Shaping a Minibinder Against an Archaeal OB Fold

The starting design was a helical minibinder of 85 residues that laid its first helix across the strands of its target, the single-stranded DNA binding protein Ssb-like OB fold domain-containing protein from Candidatus Pacearchaeota.

Target sequence: MKVAELKAGEGKVDVVVTIKSKEEPRSMIKFGKELVLCNAVAEDDSGEIKLTLWNADATRVSKGDKVHITNGYVSEFQGERQLTAGKFGKIEVLEEAEE

Starting design: SNYDFNSKAGRLFYLNFLVDGVAYLVVGEVKREKDRLENIKLLKDILEDIKSPRVYNALKEVYGKKKTEELKKLTEDRISKLENQ

Predicted structure:
Amino acid sequence: MKVAELKAGEGKVDVVVTIKSKEEPRSMIKFGKELVLCNAVAEDDSGEIKLTLWNADATRVSKGDKVHITNGYVSEFQGERQLTAGKFGKIEVLEEAEE
Amino acid sequence: SNYDFNSKAGRLFYLNFLVDGVAYLVVGEVKREKDRLENIKLLKDILEDIKSPRVYNALKEVYGKKKTEELKKLTEDRISKLENQ
Repeated sequence: MKVAELKAGEGKVDVVVTIKSKEEPRSMIKFGKELVLCNAVAEDDSGEIKLTLWNADATRVSKGDKVHITNGYVSEFQGERQLTAGKFGKIEVLEEAEE
Repeated sequence: SNYDFNSKAGRLFYLNFLVDGVAYLVVGEVKREKDRLENIKLLKDILEDIKSPRVYNALKEVYGKKKTEELKKLTEDRISKLENQ
């Protein structure tokens, strides 16, 4: 799949993307849990999409990494698509950014 | 780390957190019973927050009524699916 093909409401997303940018992780204590999230921009040769990184993914995935997202979901907020791998999906780092 | 619902920025952050959180929880096969039960509980807690008047009205204002109802239904449907698994 390509980033430009993704639509809001689409599940079982399977894409290979590069992390173009990444914000500082934020934490929230809610629903009896500490949840970490980090907003990133993911891209391929077709376009860009906002990517939300959760919990351990928020710290182990870095700007410039090439990642394979399996079983992701695309939502929309304020007219912008946003992708996440899902709790029961995967983000696999294929190529780490050069330091 | 704590959102401030009285500020526009804090409110938008929290509302997007709910939308993203539902997206994070609604996909994928849940194989372990412990994970299934935890996911059901978390989704129910999220649903109750979405249904609260303060949050629901804020979602409608920013996200629109139709999309707010779709988010609620998506959450309800996932809970039902996990409960009937």

All structures and binding effects described here were predicted by computation, and none was measured.

Along binder helix 1, Phe13 and Phe17 covered the region around target Met28, while Leu12, Leu15, Asn16 and Val19 gathered around target Phe77. Farther along, Ala23 and Val26 met target Tyr73, and Tyr24 lay against target Trp54. Helix 2 reached the target's loop residues Phe31 and Phe88. Each round applied one or more swaps to the best design so far, always on the binder.

1. Val27→Gly + Leu42→Phe ranked better than the start, and both swaps were kept. The larger Phe42 held on to target Phe31 and also reached Leu35, whereas Gly27 gave up the valine's contact with target Tyr73. Wider hydrophobic coverage or a more flexible loop could have helped, but the two effects were not separated.

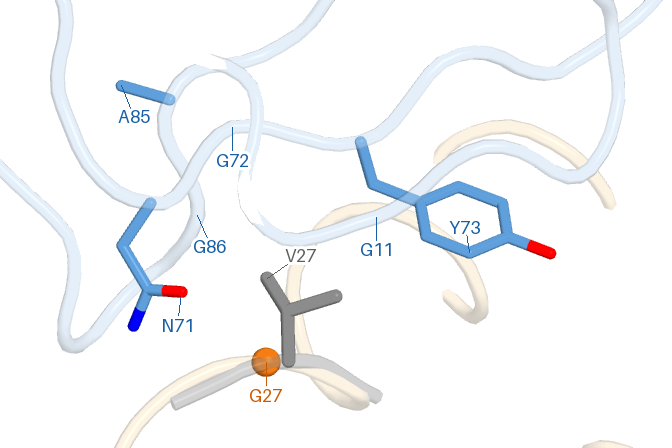
Val27→Gly near target Asn71 and Tyr73, with the old side chain in gray, the new residue in orange and the target's residues in blue. Dashes in these pictures mark polar contacts in a single prediction; a bond that most other predictions lack is treated as absent in the text.

2. Glu38→Asp left predicted affinity about the same and was not adopted. Both acids only grazed target Lys87, so shortening the side chain apparently had little to disturb.

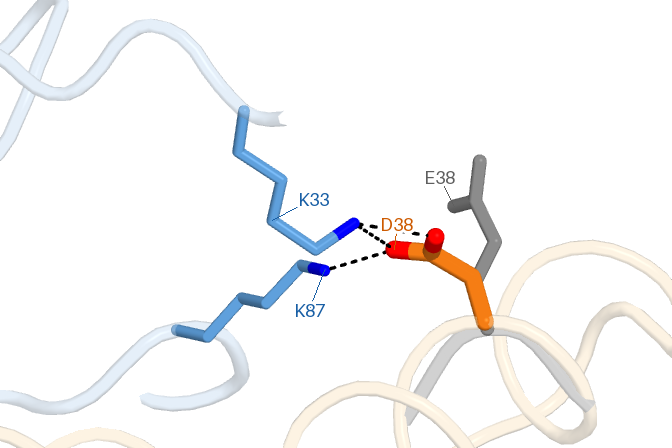
Glu38→Asp beside target Lys33 and Lys87.

3. With Gly21→Leu + Asn39→Thr + Phe42→Glu + Lys60→Val, predicted affinity rose, and all four were carried forward. Where glycine had hardly reached the target, Leu21 nestled against its Lys30, Phe31 and Trp54. Binder Thr39 added a hydrogen bond to target Lys87. Glu42 stayed against target Phe31 and traded the Leu35 contact for salt bridges to Lys33 and Lys87, while binder Val60 made no lasting contact. Filling a hydrophobic gap and complementing the lysines were both plausible contributions.

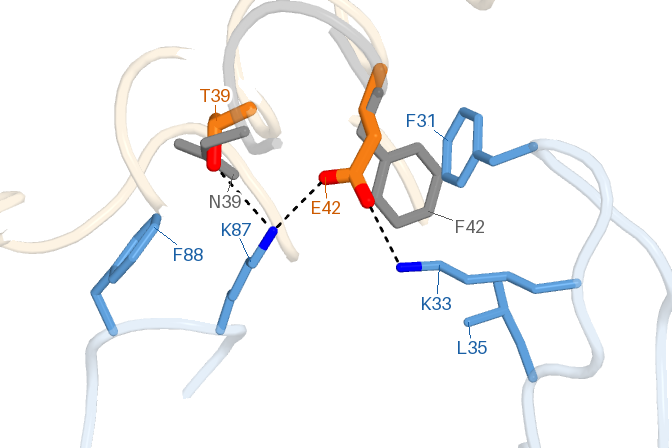
Phe42→Glu and Asn39→Thr among target Phe31, Lys33, Lys87 and Phe88.

4. Leu12→Thr + Phe13→Leu + Phe17→Ile + Asp20→Pro weakened predicted binding and was discarded. Position 13 let go of target Arg26 and Met28, and position 17 lost target Lys30 and Trp54. Pro20 dropped the hydrogen bond to target Gln82 and, lacking a backbone NH, may also have strained helix 1. Any of these could have contributed.

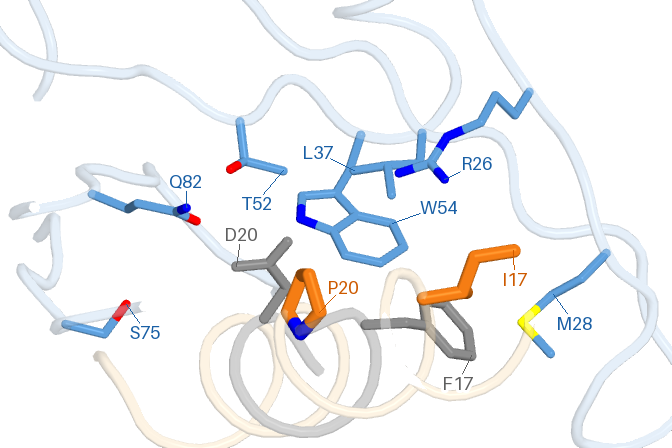
Phe17→Ile and Asp20→Pro facing target Met28, Trp54 and Gln82.

5. Tyr3→Met + Tyr14→Asp + Val19→His + Val30→Leu ranked far worse and was set aside. Replacing the tyrosines removed packing against target Met28 and a hydrogen bond to target Lys30. His19 gained a hydrogen bond to the backbone of target Glu76, but binder Tyr63 lost its own. Leu30 still touched target Phe88. The missing tyrosine contacts were reasonable suspects, though neither was tested alone.

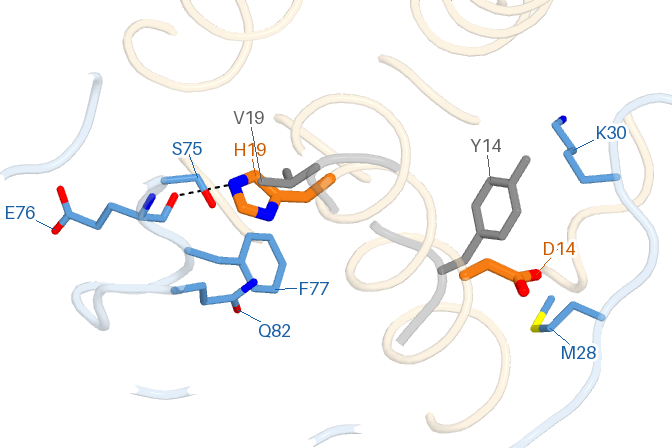
Val19→His and Tyr14→Asp with target Met28, Lys30, Glu76 and Phe77.

6. Glu42→Lys made little difference to predicted binding, so glutamate stayed. Lysine preserved the packing against target Phe31 but put a positive charge near target Lys33 and Lys87, whose salt bridges to binder positions 38 and 42 disappeared. Tolerance of this reversal suggested that the bridges contributed little net stability, as is common for ion pairs exposed to water.

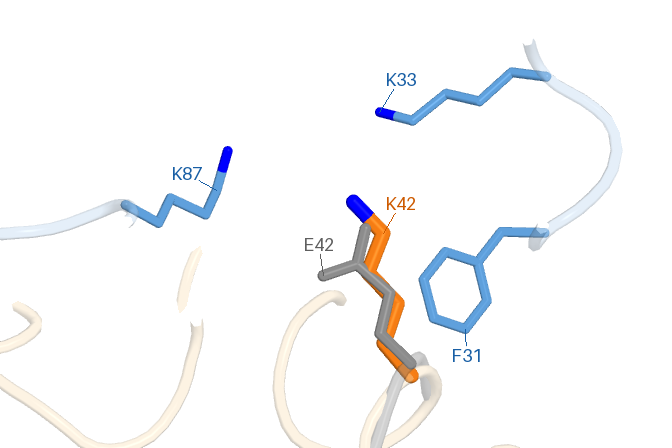
Glu42→Lys next to target Phe31, Lys33 and Lys87.

7. Asp20→Arg was expected to enhance affinity and became part of the best design so far. Aspartate had touched target Trp54 and hydrogen-bonded to Gln82. Arginine instead lay along target Thr52 and Gln82 and hydrogen-bonded to target Asn39, while binder Leu12 regained target Phe77. The gain belonged to this single swap, probably because a long side chain with a polar tip could both pack against the strands and reach a new partner.

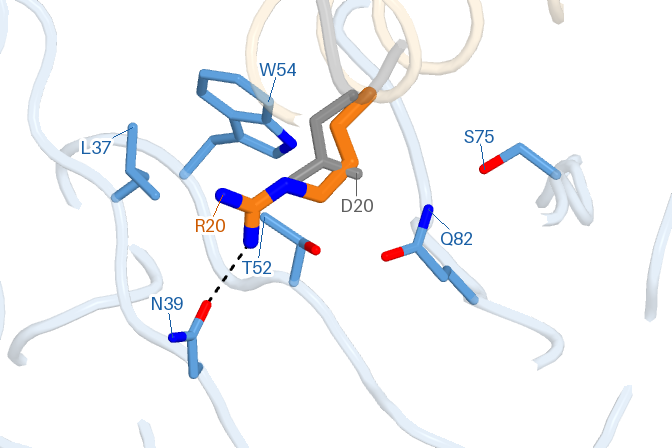
Asp20→Arg among target Asn39, Thr52, Trp54 and Gln82.

8. After Asn16→Phe + Ala23→Asp + Glu42→Ala + Arg78→Phe, predicted affinity fell sharply, and none was retained. Phe16 abandoned target Phe77 and Gln82 for Leu37 and Asn39, and binder Arg20 lost its hydrogen bond to that asparagine. Asp23 hydrogen-bonded to target Ser75 but brought a charge against Tyr73. Binder Ala42 formed no salt bridges, and Phe78 found no stable partner. Since Leu12 and Leu15 also left target Phe77, disturbed seating of helix 1 was a likely explanation.

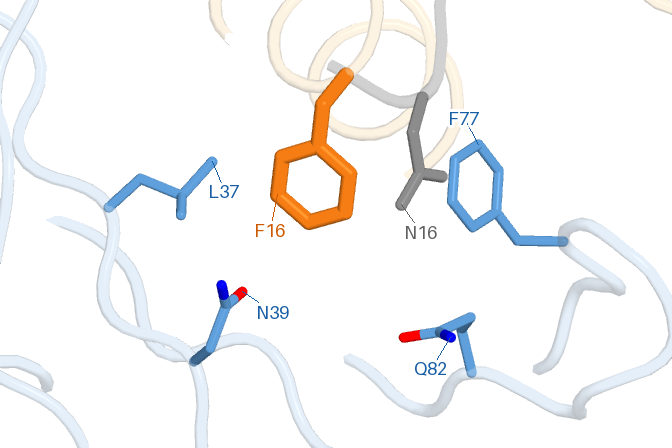
Asn16→Phe with target Leu37, Asn39, Phe77 and Gln82.

9. Ala23→Leu alone ranked far worse and was rejected. Leucine kept alanine's contact with target Tyr73 and added Ser75, yet binder Leu12, Leu15 and Asn16 all lost their packing against target Phe77. Extra bulk seemed to wedge the helix out of position, so that a local gain cost contacts several turns away.

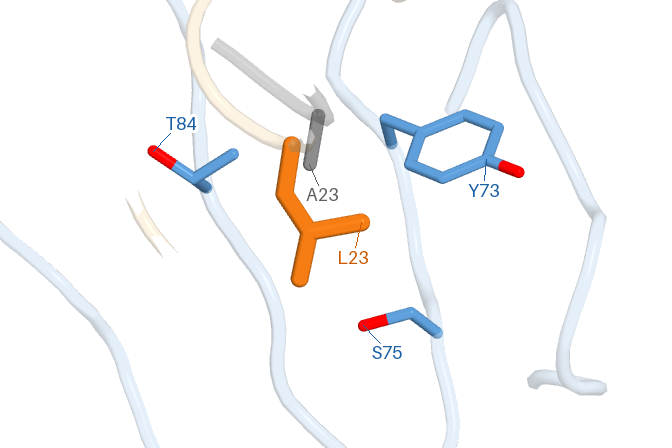
Ala23→Leu facing target Tyr73, Ser75 and Thr84.

10. Predicted binding was weaker with Ala23→Phe, and alanine remained. The ring likewise touched target Tyr73 and Ser75, while binder Leu12 and Leu15 left target Phe77 and Asn16 lost its hydrogen bond to target Gln82. New contacts elsewhere, including a hydrogen bond from Tyr3 to target Arg26, may explain why the penalty was milder than for leucine. Both rounds pointed to limited room at position 23.

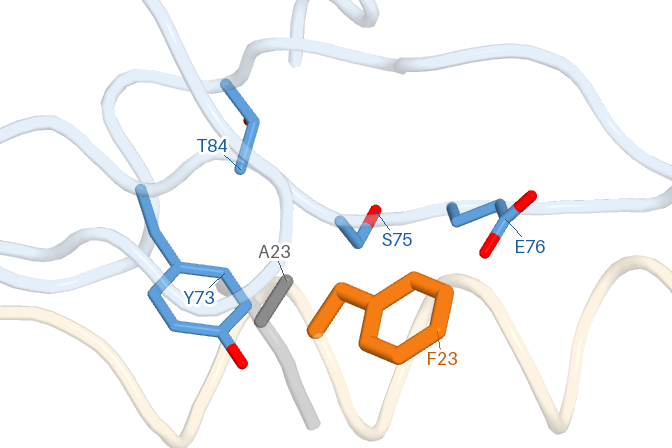
Ala23→Phe beside target Tyr73, Ser75, Glu76 and Thr84.

11. Asn16→Arg + Gly28→Val was expected to reduce affinity and was dropped. Arg16 preserved the interactions with target Phe77 and Gln82 and added a salt bridge to Glu80. Val28 rested against target Lys12 and Asn71, where glycine had only skimmed the surface. These added contacts did not explain the loss, although a branched residue might have strained the binder loop.

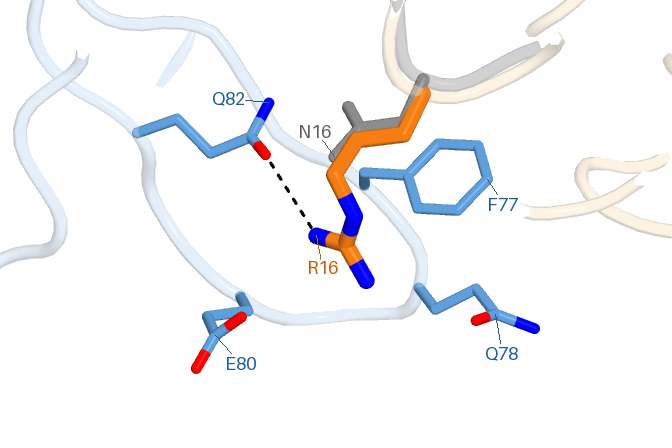
Asn16→Arg near target Phe77, Glu80 and Gln82.

12. Leu25→Ile + Lys67→Arg ranked about level with the best design so far and was not kept. Position 25 moved from target Lys87 to Phe31, and Arg67 maintained the salt bridge to target Glu76. Binder Thr39 lost its contacts, while Arg20 and Gly27 gained hydrogen bonds, in what may have been an even exchange.

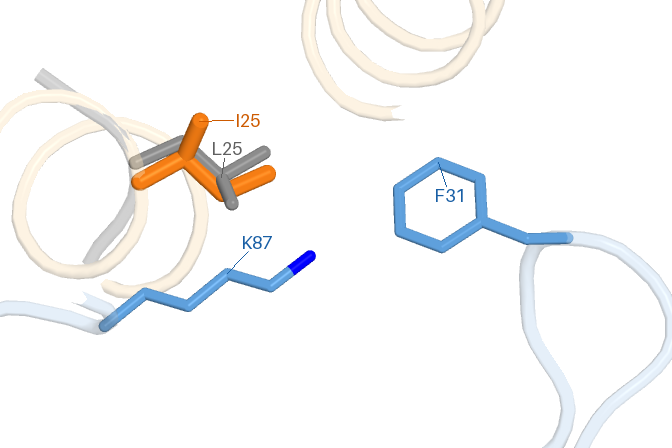
Leu25→Ile with target Phe31 and Lys87.

13. With Leu25→Phe, predicted affinity was essentially unchanged, so leucine stayed. The ring touched target Phe31 as well as Lys87, but binder Thr39 lost its hydrogen bond to that lysine. Position 25 thus appeared to accept several hydrophobic shapes.

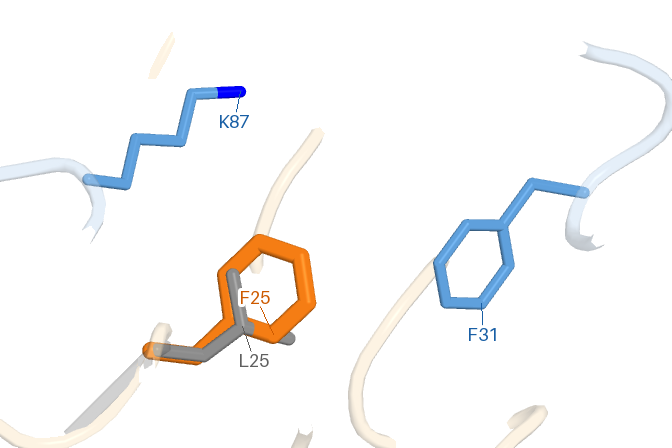
Leu25→Phe alongside target Phe31 and Lys87.

14. Tyr3→Thr + Tyr14→Gln + Val19→Arg + Val30→Ile made predicted binding much weaker and was discarded. The four positions lost their respective target partners, Met28, Lys30, Phe77 and Phe88. The binder also shifted on the target, and its Leu12, Phe13 and Leu15 lost packing. As in round 5, changing these positions together was costly, perhaps because they jointly held the binder in place.

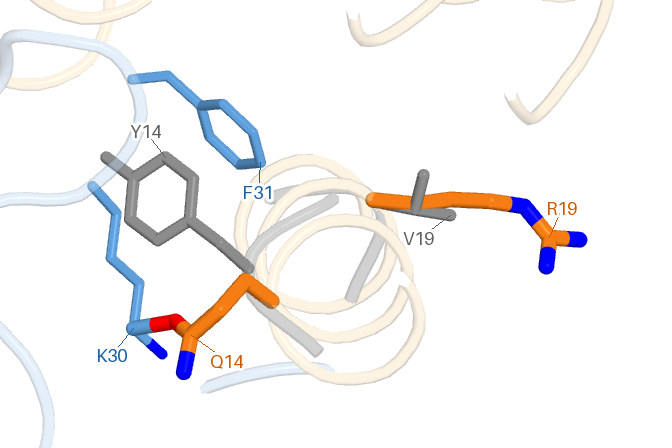
Val19→Arg and Tyr14→Gln with target Lys30 and Phe31, the old binder superimposed on the new pose.

15. Val30→Phe lowered predicted affinity, and valine was retained. Either side chain lay against target Phe88, and no contact was lost, so the interface offered no clear explanation. The binder loop may have accommodated a large ring poorly.

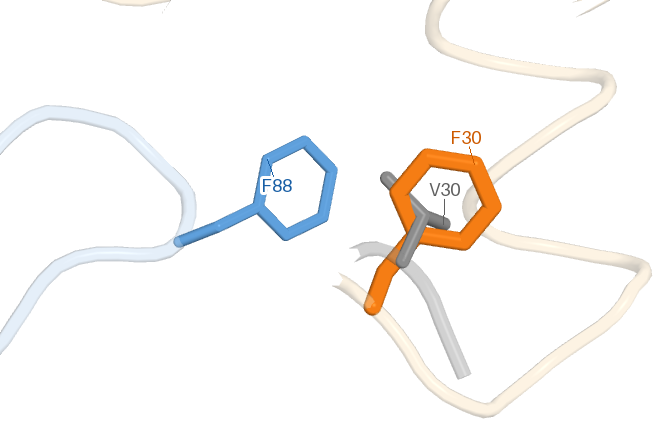
Val30→Phe next to target Phe88.

16. Asn2→Asp + Val19→Ala ranked worse and was not carried forward. Position 2 lost only a glancing contact with target Met28, whereas Ala19 scarcely reached target Phe77, against which valine had packed. Reduced hydrophobic contact was the likelier cause, although the pairing left this unproven.

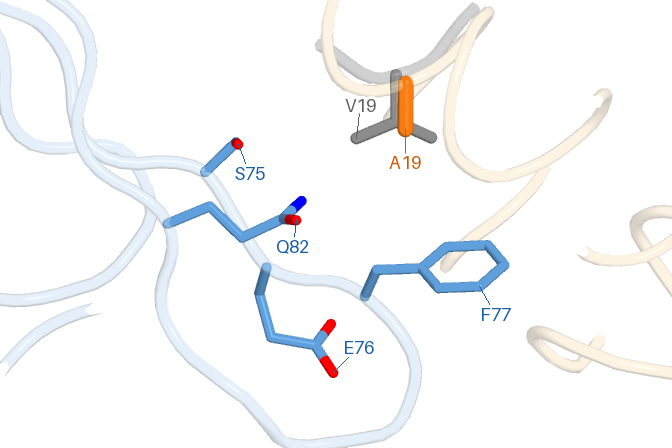
Val19→Ala facing target Ser75, Glu76, Phe77 and Gln82.

17. Asp49→Gln left predicted binding much as it was, and aspartate stayed. A salt bridge to target Lys30 dwindled to a marginal contact, binder Tyr14 lost its hydrogen bond to the same lysine, and Val19 eased off target Phe77. Binder Leu21 regained target Lys30, possibly compensating. Once again, a salt bridge appeared dispensable.

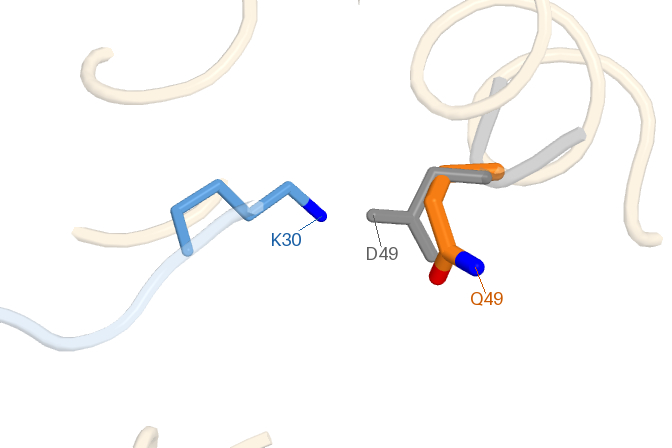
Asp49→Gln beside target Lys30.

The best design overall emerged from round 7 and ranked far better than the start, with a confidently predicted interface. Its net changes were Asp20→Arg + Gly21→Leu + Val27→Gly + Asn39→Thr + Leu42→Glu + Lys60→Val.

Final design: SNYDFNSKAGRLFYLNFLVRLVAYLVGGEVKREKDRLETIKELKDILEDIKSPRVYNALVEVYGKKKTEELKKLTEDRISKLENQ

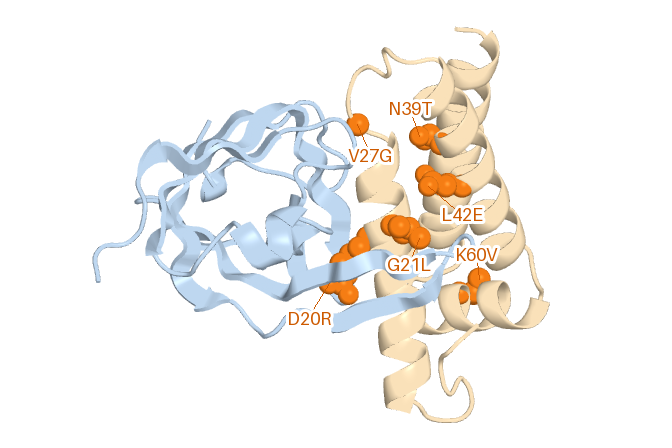
The whole final complex, with the target pale blue, the binder pale orange and the side chains that differ from the start as orange spheres.

Against this target, the predictions favored a closely seated helix that covered the exposed hydrophobic residues. In the best design, binder Phe13 and Phe17 covered target Met28, while Phe17, Leu21 and Tyr24 surrounded target Trp54, and the aliphatic Leu12, Leu15 and Val19 met target Phe77. The clearest individual preferences were a long, hydrogen-bonding arginine at binder position 20, a small alanine at 23 against target Tyr73, and valine over phenylalanine at 30 against target Phe88. Support for keeping binder Tyr3, Tyr14, Asn16, Val19 and the two phenylalanines came only from combined swaps.

Binder position 25 tolerated different hydrophobic side chains, and the salt bridges from positions 42 and 49 to the target's lysines seemed optional. The predictions argued against bulk at position 23, against stripping aromatic residues from helix 1 or putting proline within it, and against gaining a local contact at the price of the cluster around target Phe77.